# Nanobody design against ribonuclease VapC

The target is ribonuclease VapC from Nitrospirales.

Target sequence: MTLVIDANVGLKWFIEEPRSSAARKILEKGGSFIAPDIVIPEICNVVWKKVKNQEITPEQGQAIVTNVSMIFDHIVSSSELAKRAFDLAVQFNHPVYDCLYLALAERESITLVTDDAKLMTVAKKAKLARFVQAL

Starting nanobody, numbered sequentially rather than by an antibody scheme: QVQLQESGGGSVQAGGSLRLSCVASGSGFRYLIVDWYRQAPGKQRELVAGIFSDRYITYGDFVKGRFTISRDNAKNTVYLQMDSLKPEDTAVYYCAALDILSIDPDLVYWGHGTQVTVSS

The predicted pose of the binder on its target:
């Protein structure tokens, strides 16, 4: 089973946060994980903030960054998704970055797993709720 | 926490074959990088092969197509098929594992090793 994974869900596999146990259940089920290419810099930026805030060490941050791309079986270029993601963003007044994930899920008919209530609301308004699952 | 157990070592004549197994117990086998290392007496430990899923497979230069690494997720096992064995392949073979989800970059789990002896 293939899933689209957003950056917040992917991060919970490395760093203990609320609902990390739910994220681990997704790993235990197995399957394939995909995401838009922006998932990598999004995860890296959150990791950098956690290093800056002394929640993890620079060495721990480097370990995450080194391994993060290995989680994903396929990373899709945002250029392939941009037109649809932009249309969703304009229509529903939501940042393009999040809409890239929804556009990928729609295009591939694959469930997006997200911890973002705003993105789930956008999916409902766009009649794409069948492609989104809460973490 | 991961525990590793090697098996399949033994004695064989040059040109023969052996298959080593590394069984992992504990959590998260699917997300382990598993490597085989070898160490001959008086020599430094050297990488033989490594595997993470079907996408990331590495071999040491000396292998030259003679060894094949593979994995069986249902059995939590990594195999090293060693063909065309030479006396210089005589060593203790160790499996080692690294969890790609661990944020501790120095945490590596080691097995106890299995002896491979190749006679001329």
């Amino acid at each position: 089973m293939t899933l689209v994974i957003d950056a917040n869900v992917g991060l919970k596999w490395f760093i203990e946060e609320p609902r990390s146990s739910a994220a681990r259940k997704i790993l235990e089920k197995g399957g394939s994980f995909i995401a838009p290419d922006i998932v990598i810099p999004e995860i890296c930026n959150v990791v950098w903030k956690k290093v800056k805030n002394q929640e993890i060490t620079p060495e721990q941050g480097q370990a995450i960054v080194t391994n993060v791309s290995m989680i994903f079986d396929h990373i899709v270029s945002s250029s392939e998704l941009a037109k649809r993601a932009f249309d969703l963003a304009v229509q529903f007044n939501h940042p393009v970055y999040d809409c890239l994930y929804l556009a990928l899920a729609e295009r591939e008919s694959i469930t997006l797993v997200t911890d973002d209530a705003k993105l789930m609301t956008v999916a409902k308004k766009a009649k794409l709720a069948r492609f989104v699952q809460a973490l | 926490q991961v525990q590793l157990q090697e098996s399949g070592g033994g004695s064989v004549q040059a040109g023969g074959s052996l298959r080593l197994s590394c069984v992992a117990s504990g959590s998260g086998f699917r997300y382990l990088i598993v490597d085989w290392y070898r160490q001959a007496p008086g020599k430094q430990r050297e990488l033989v092969a490594g595997i993470f899923s079907d996408r990331y497979i590495t071999y040491g230069d000396f292998v030259k197509g003679r060894f094949t690494i593979s994995r069986d997720n249902a059995k939590n096992t990594v195999y090293l098929q060693m063909d065309s064995l030479k006396p210089e392949d005589t060593a203790v073979y160790y499996c080692a594992a690294l969890d790609i989800l661990s944020i501790d970059p120095d945490l590596v789990y080691w097995g106890h090793g299995t002896q491979v002896t190749v006679s001329s």

All structures and binding changes here are computed predictions, not laboratory measurements.

## Round 1: P105Q

Problem: The binder's P105, in CDR3, grazes target E59 and A63. What happens with glutamine here?

Solution: Predicted binding is reduced, and the binder can no longer be placed reliably. Proline's rigid ring may help shape CDR3. The starting design remains the baseline.

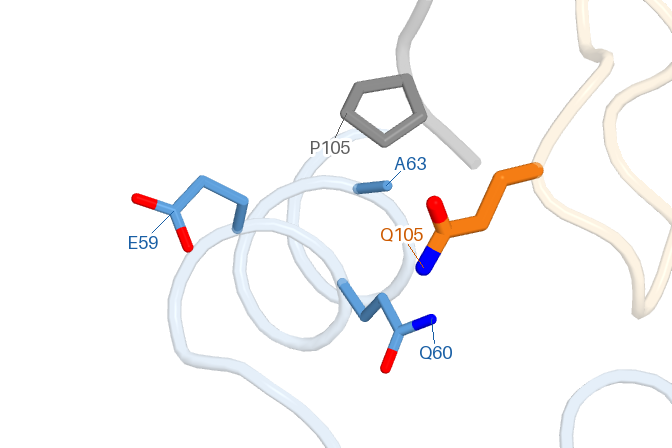
P105Q overlaid on the earlier pose near target E59, Q60 and A63, with the old side chain gray, the new one orange and target residues blue. Throughout, dashed lines are the polar contacts of just the one model drawn; the description keeps to bonds found in a majority of the models.

## Round 2: I100K

Problem: In CDR3, I100 rests against target N67 and M70, and its backbone hydrogen-bonds to N67. How does lysine compare?

Solution: Lysine reduces predicted binding and leaves the pose uncertain. A charge probably suits this partly nonpolar spot poorly. The baseline stays.

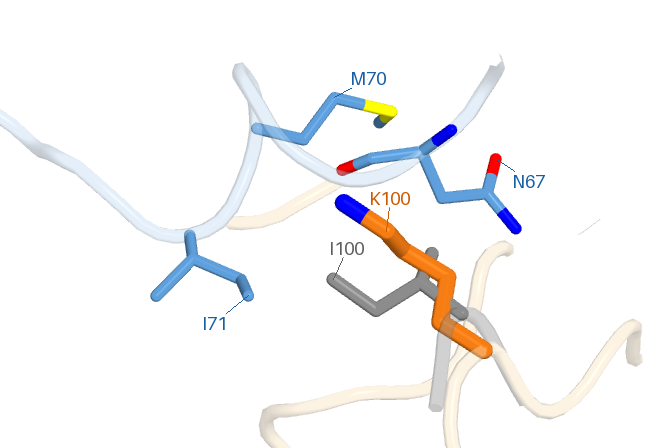
I100K overlaid on the earlier pose, with target N67, M70 and I71.

## Round 3: R55L

Problem: R55 in CDR2 forms a salt bridge with target D73 and hydrogen-bonds to the backbone of target M70 and F72. What does leucine do?

Solution: Predicted binding is essentially unchanged, although L55 makes no lasting contact. Arginine's polar links may gain little over bonding to water. The change is not kept.

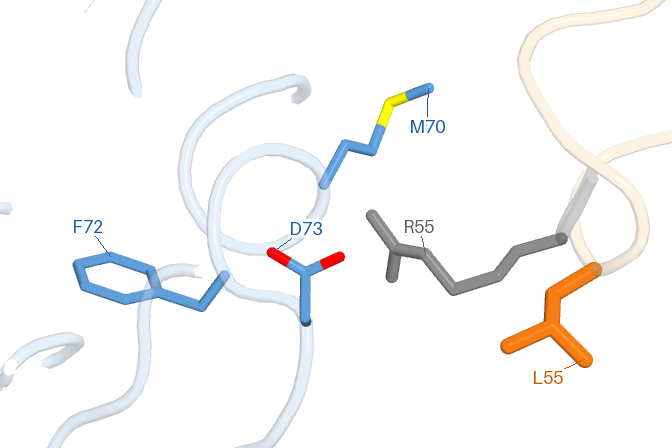
R55L with target M70, F72 and D73.

## Round 4: F52L and I100N

Problem: F52 in CDR2 leans on target M70, while I100 in CDR3 meets target N67 and M70. What follows from changing both?

Solution: Predicted binding is greatly reduced, with no dependable pose. Both changes remove nonpolar surface beside M70, a plausible cause, but their effects cannot be separated. Neither is kept.

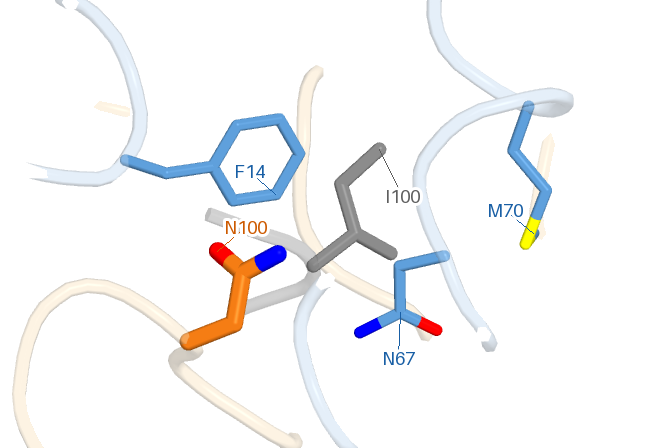
I100N overlaid on the earlier pose, with target F14, N67 and M70.

## Round 5: L101F

Problem: L101 in CDR3 contacts target F14 and I71. How does phenylalanine fare?

Solution: Predicted binding improves. F101 retains those partners and also reaches target W13 and L27, so the larger ring appears to fill a hydrophobic patch more completely. This becomes the baseline.

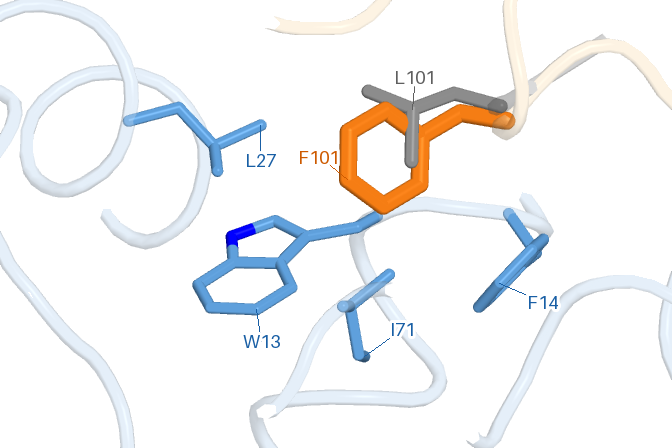
L101F with target W13, F14, L27 and I71.

## Round 6: F101Y

Problem: The binder's F101 sits among target W13, F14, L27 and I71. What does tyrosine's added hydroxyl do?

Solution: It sharply reduces predicted binding, and no reliable pose emerges. The hydroxyl may be crowded, or buried without a hydrogen-bond partner. F101 stays.

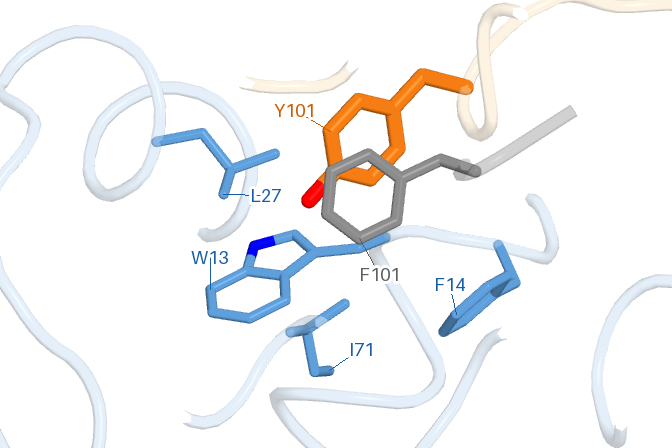
F101Y overlaid on the earlier pose, with target W13, F14, L27 and I71.

## Round 7: I100L

Problem: In the baseline, binder I100 touches target N67 and bonds to it through the backbone. How does its isomer leucine perform?

Solution: The result is a large reduction in predicted binding and an uncertain pose. Hydrophobicity alone seems insufficient: isoleucine's branch near the backbone may help set the loop's shape. I100 is retained.

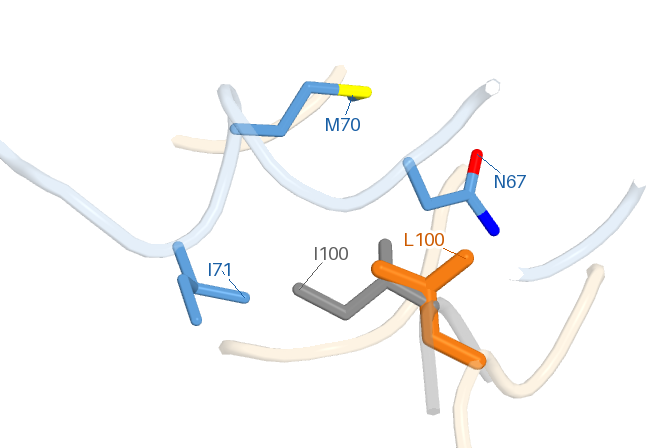
I100L overlaid on the earlier pose, with target N67, M70 and I71.

## Round 8: I103V and V108T

Problem: In CDR3, I103 lies against target F14, Q60 and I64, while V108 has no regular partner on the target. What do valine and threonine do?

Solution: Together they leave predicted binding about unchanged. V103 keeps Q60 and I64 but loses F14, T108 stays off the interface, and binder R30 gains a salt bridge to target D73. The loss may be minor or offset. The baseline stands.

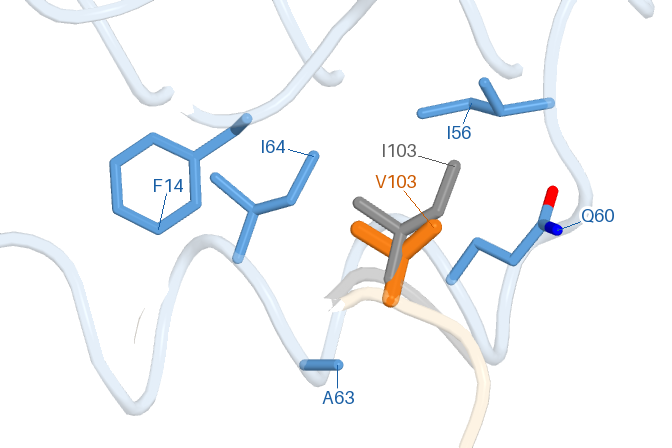
I103V with target F14, I56, Q60, A63 and I64.

## Round 9: F52G

Problem: The binder's F52 ring presses on target M70. What if glycine replaces it?

Solution: Predicted binding is reduced. G52 only brushes M70, suggesting that the ring provides useful cover for the methionine, though glycine could also loosen CDR2. F52 stays.

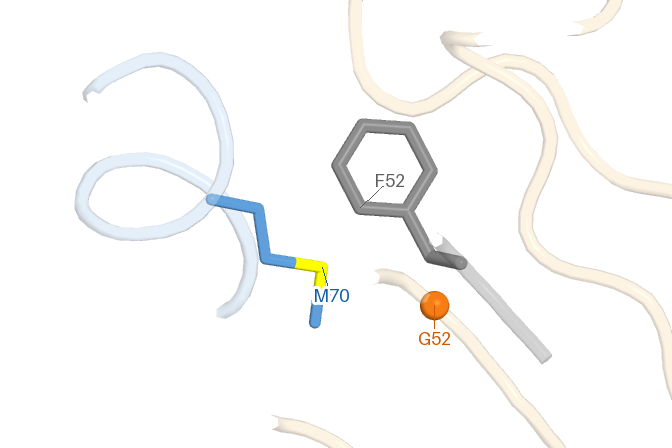
F52G with target M70.

## Round 10: Y31G and S102N

Problem: Y31 in CDR1 rests on target L27 and hydrogen-bonds to its backbone. S102 in CDR3 skims target A63. How does this pair of changes fare?

Solution: Predicted binding is strongly reduced. The pose shifts, G31 scarcely reaches L27, and N102 has no stable contact. Binder I100 loses target N67, and binder R55 loses its bond to target F72. New contacts, from binder R30 to target E28 and binder I33 to target N67, do not compensate. Losing the tyrosine may unseat the binder, but N102 could also contribute. Both are discarded.

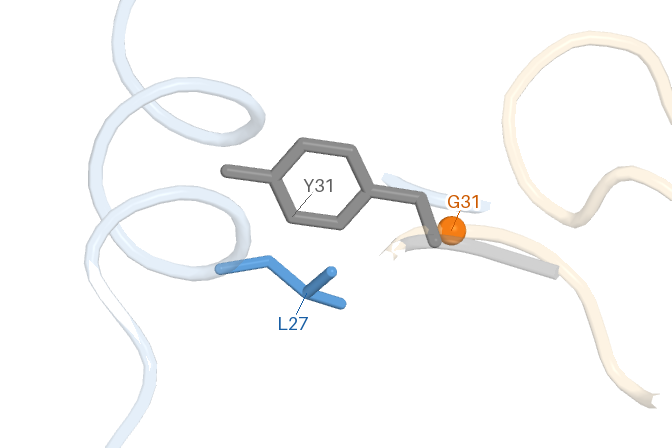
Y31G near target L27, with the old binder overlaid on the new pose.

## Round 11: R55P

Problem: Binder R55 now touches target D73 and hydrogen-bonds to the backbone of target F72. What is the effect of proline?

Solution: Predicted binding holds steady, with P55 making no persistent contact. As in round 3, the arginine appears dispensable. The baseline still keeps R55.

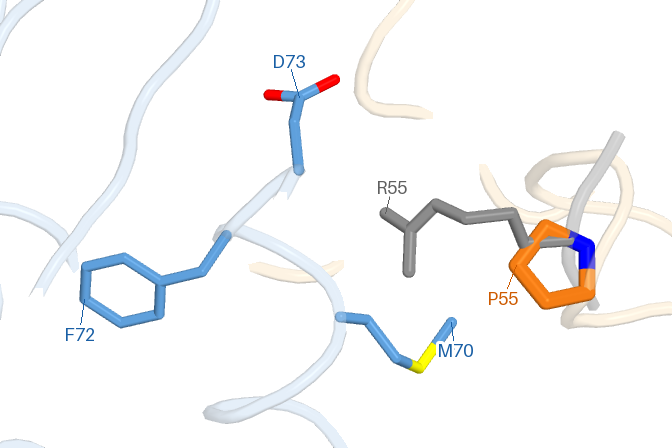
R55P with target M70, F72 and D73.

## Round 12: I33N and I100L

Problem: I33 in CDR1 contacts target M70, and I100 in CDR3 engages target N67. What happens with asparagine and leucine, respectively?

Solution: Predicted binding is reduced. N33 loses M70, plausibly a cost, while L100 keeps the N67 backbone bond and touches N67 and M70. Leucine can therefore be accommodated, and the contacts do not explain why this pair suffers less than I100L alone. Neither change is kept.

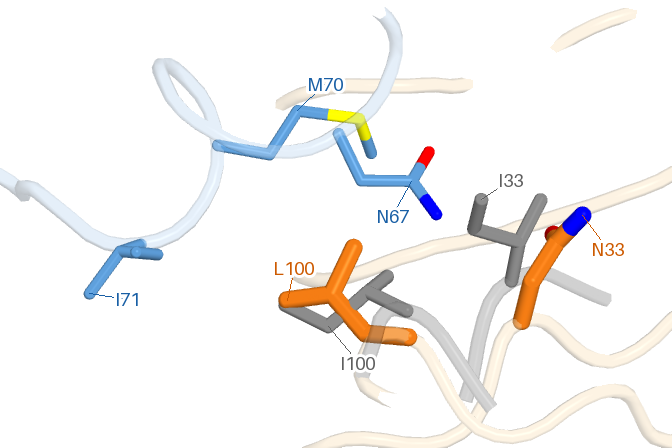
I33N and I100L with target N67, M70 and I71.

## Round 13: D99H

Problem: D99 in CDR3 has no consistent contact with the target. What comes of histidine here?

Solution: Predicted binding is improved. H99 makes no consistent contact either, so the contacts offer no explanation. Removing a negative charge might favor the loop's bound shape. H99 joins the baseline.

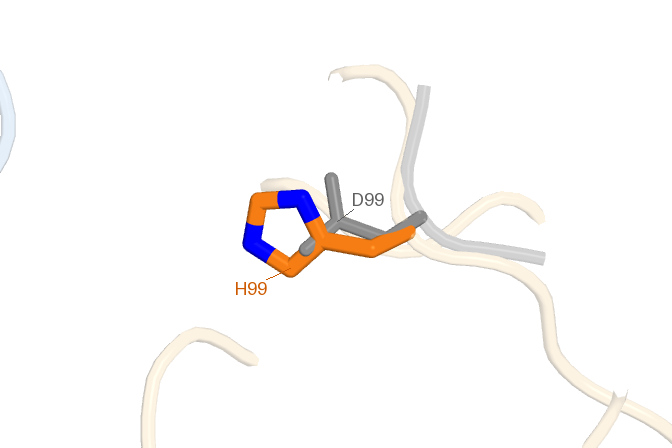
D99H, with no target residue near enough to be drawn.

## Round 14: G28L and L98K

Problem: Neither G28 in CDR1 nor L98 in CDR3 regularly touches the target. What do leucine and lysine bring?

Solution: The pair improves predicted binding. L28 settles against target L27 and E28, while K98 has no steady partner. The added packing is a plausible reason, but an indirect effect of K98 cannot be excluded. Both enter the baseline.

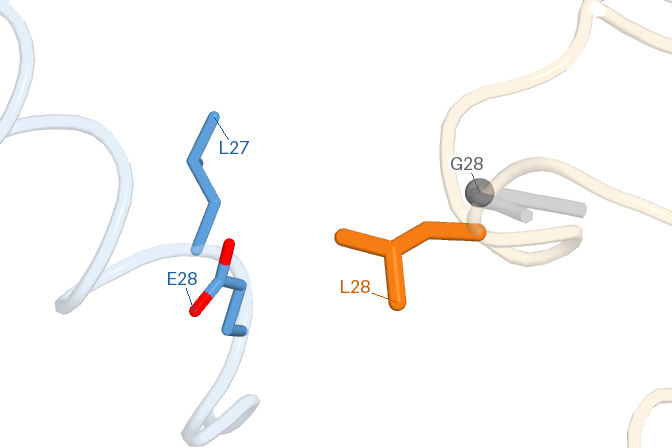
G28L with target L27 and E28.

## Round 15: Y56F

Problem: Y56 in CDR2 lies on target M70. What happens without its hydroxyl?

Solution: Predicted binding is about the same. F56 still meets M70, and binder R55 regains a hydrogen bond to the backbone of target F72. The hydroxyl seems to add little. Y56 is retained.

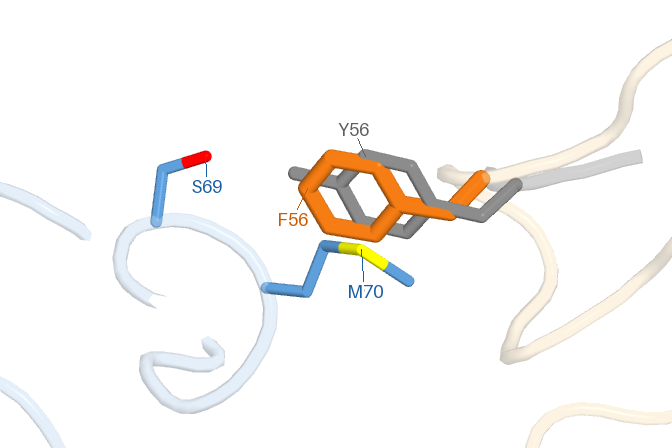
Y56F with target S69 and M70.

## Round 16: L28F

Problem: Binder L28 contacts target L27 and E28. How does phenylalanine compare?

Solution: There is no appreciable change in predicted binding. F28 keeps E28 but loses L27, and binder R55 picks up the bond to target F72's backbone. Extra bulk seems to find no further space to fill. L28 stays.

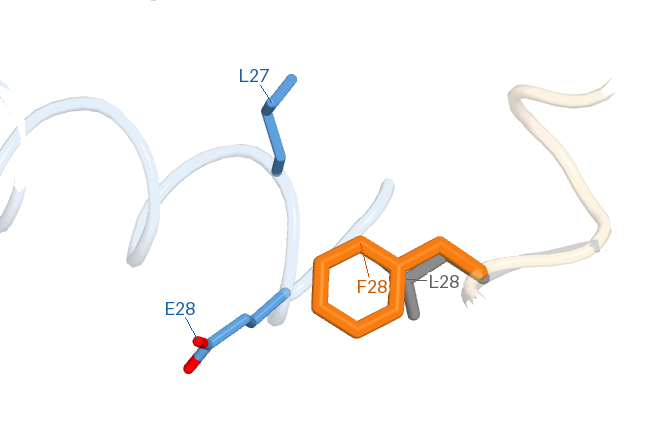
L28F with target L27 and E28.

## The resulting design

The best design carries G28L, L98K, D99H and L101F. Its predicted binding is greatly improved over the start, though confidence in the modelled interface is only moderate.

Final sequence: QVQLQESGGGSVQAGGSLRLSCVASGSLFRYLIVDWYRQAPGKQRELVAGIFSDRYITYGDFVKGRFTISRDNAKNTVYLQMDSLKPEDTAVYYCAAKHIFSIDPDLVYWGHGTQVTVSS

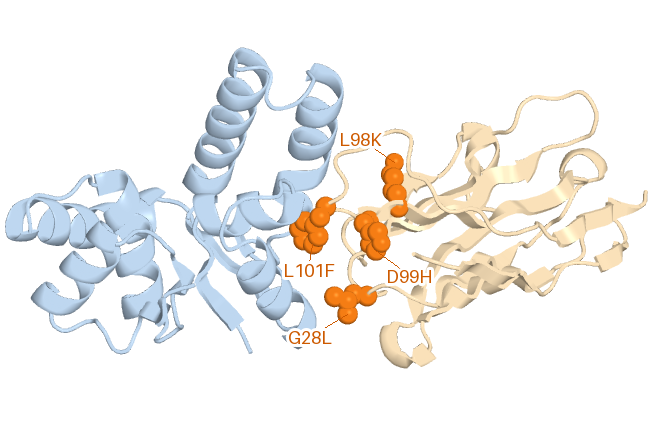
The final complex, with the target pale blue, the binder pale orange and side chains that differ from the start as orange spheres.

## What this target wants

The predictions favor nonpolar packing on a largely helical surface, led by CDR3. Binder position 101 does best with phenylalanine against target W13, F14, L27 and I71. Position 100 favors isoleucine, which contacts target N67, M70 and I71 and bonds to N67 through its backbone. Beside them, binder I103 covers target F14, Q60 and I64, and valine appears tolerable there.

Target M70 is enclosed by binder I33, F52 and an aromatic residue at 56, either tyrosine or phenylalanine. In CDR1, Y31 meets target L27 and F33, and leucine or phenylalanine at 28 reaches target E28. Binder H99 is favored without a direct contact, while K98 is supported only together with L28. Binder R30 bonds to target G31 and D73 but is untested, and R55 appears replaceable.

The predictions argue against tyrosine at binder position 101, lysine or leucine at 100, glutamine at 105 and glycine at 52. They also disfavor the pairs F52L with I100N, Y31G with S102N, and I33N with I100L, each of which strips nonpolar surface from the interface.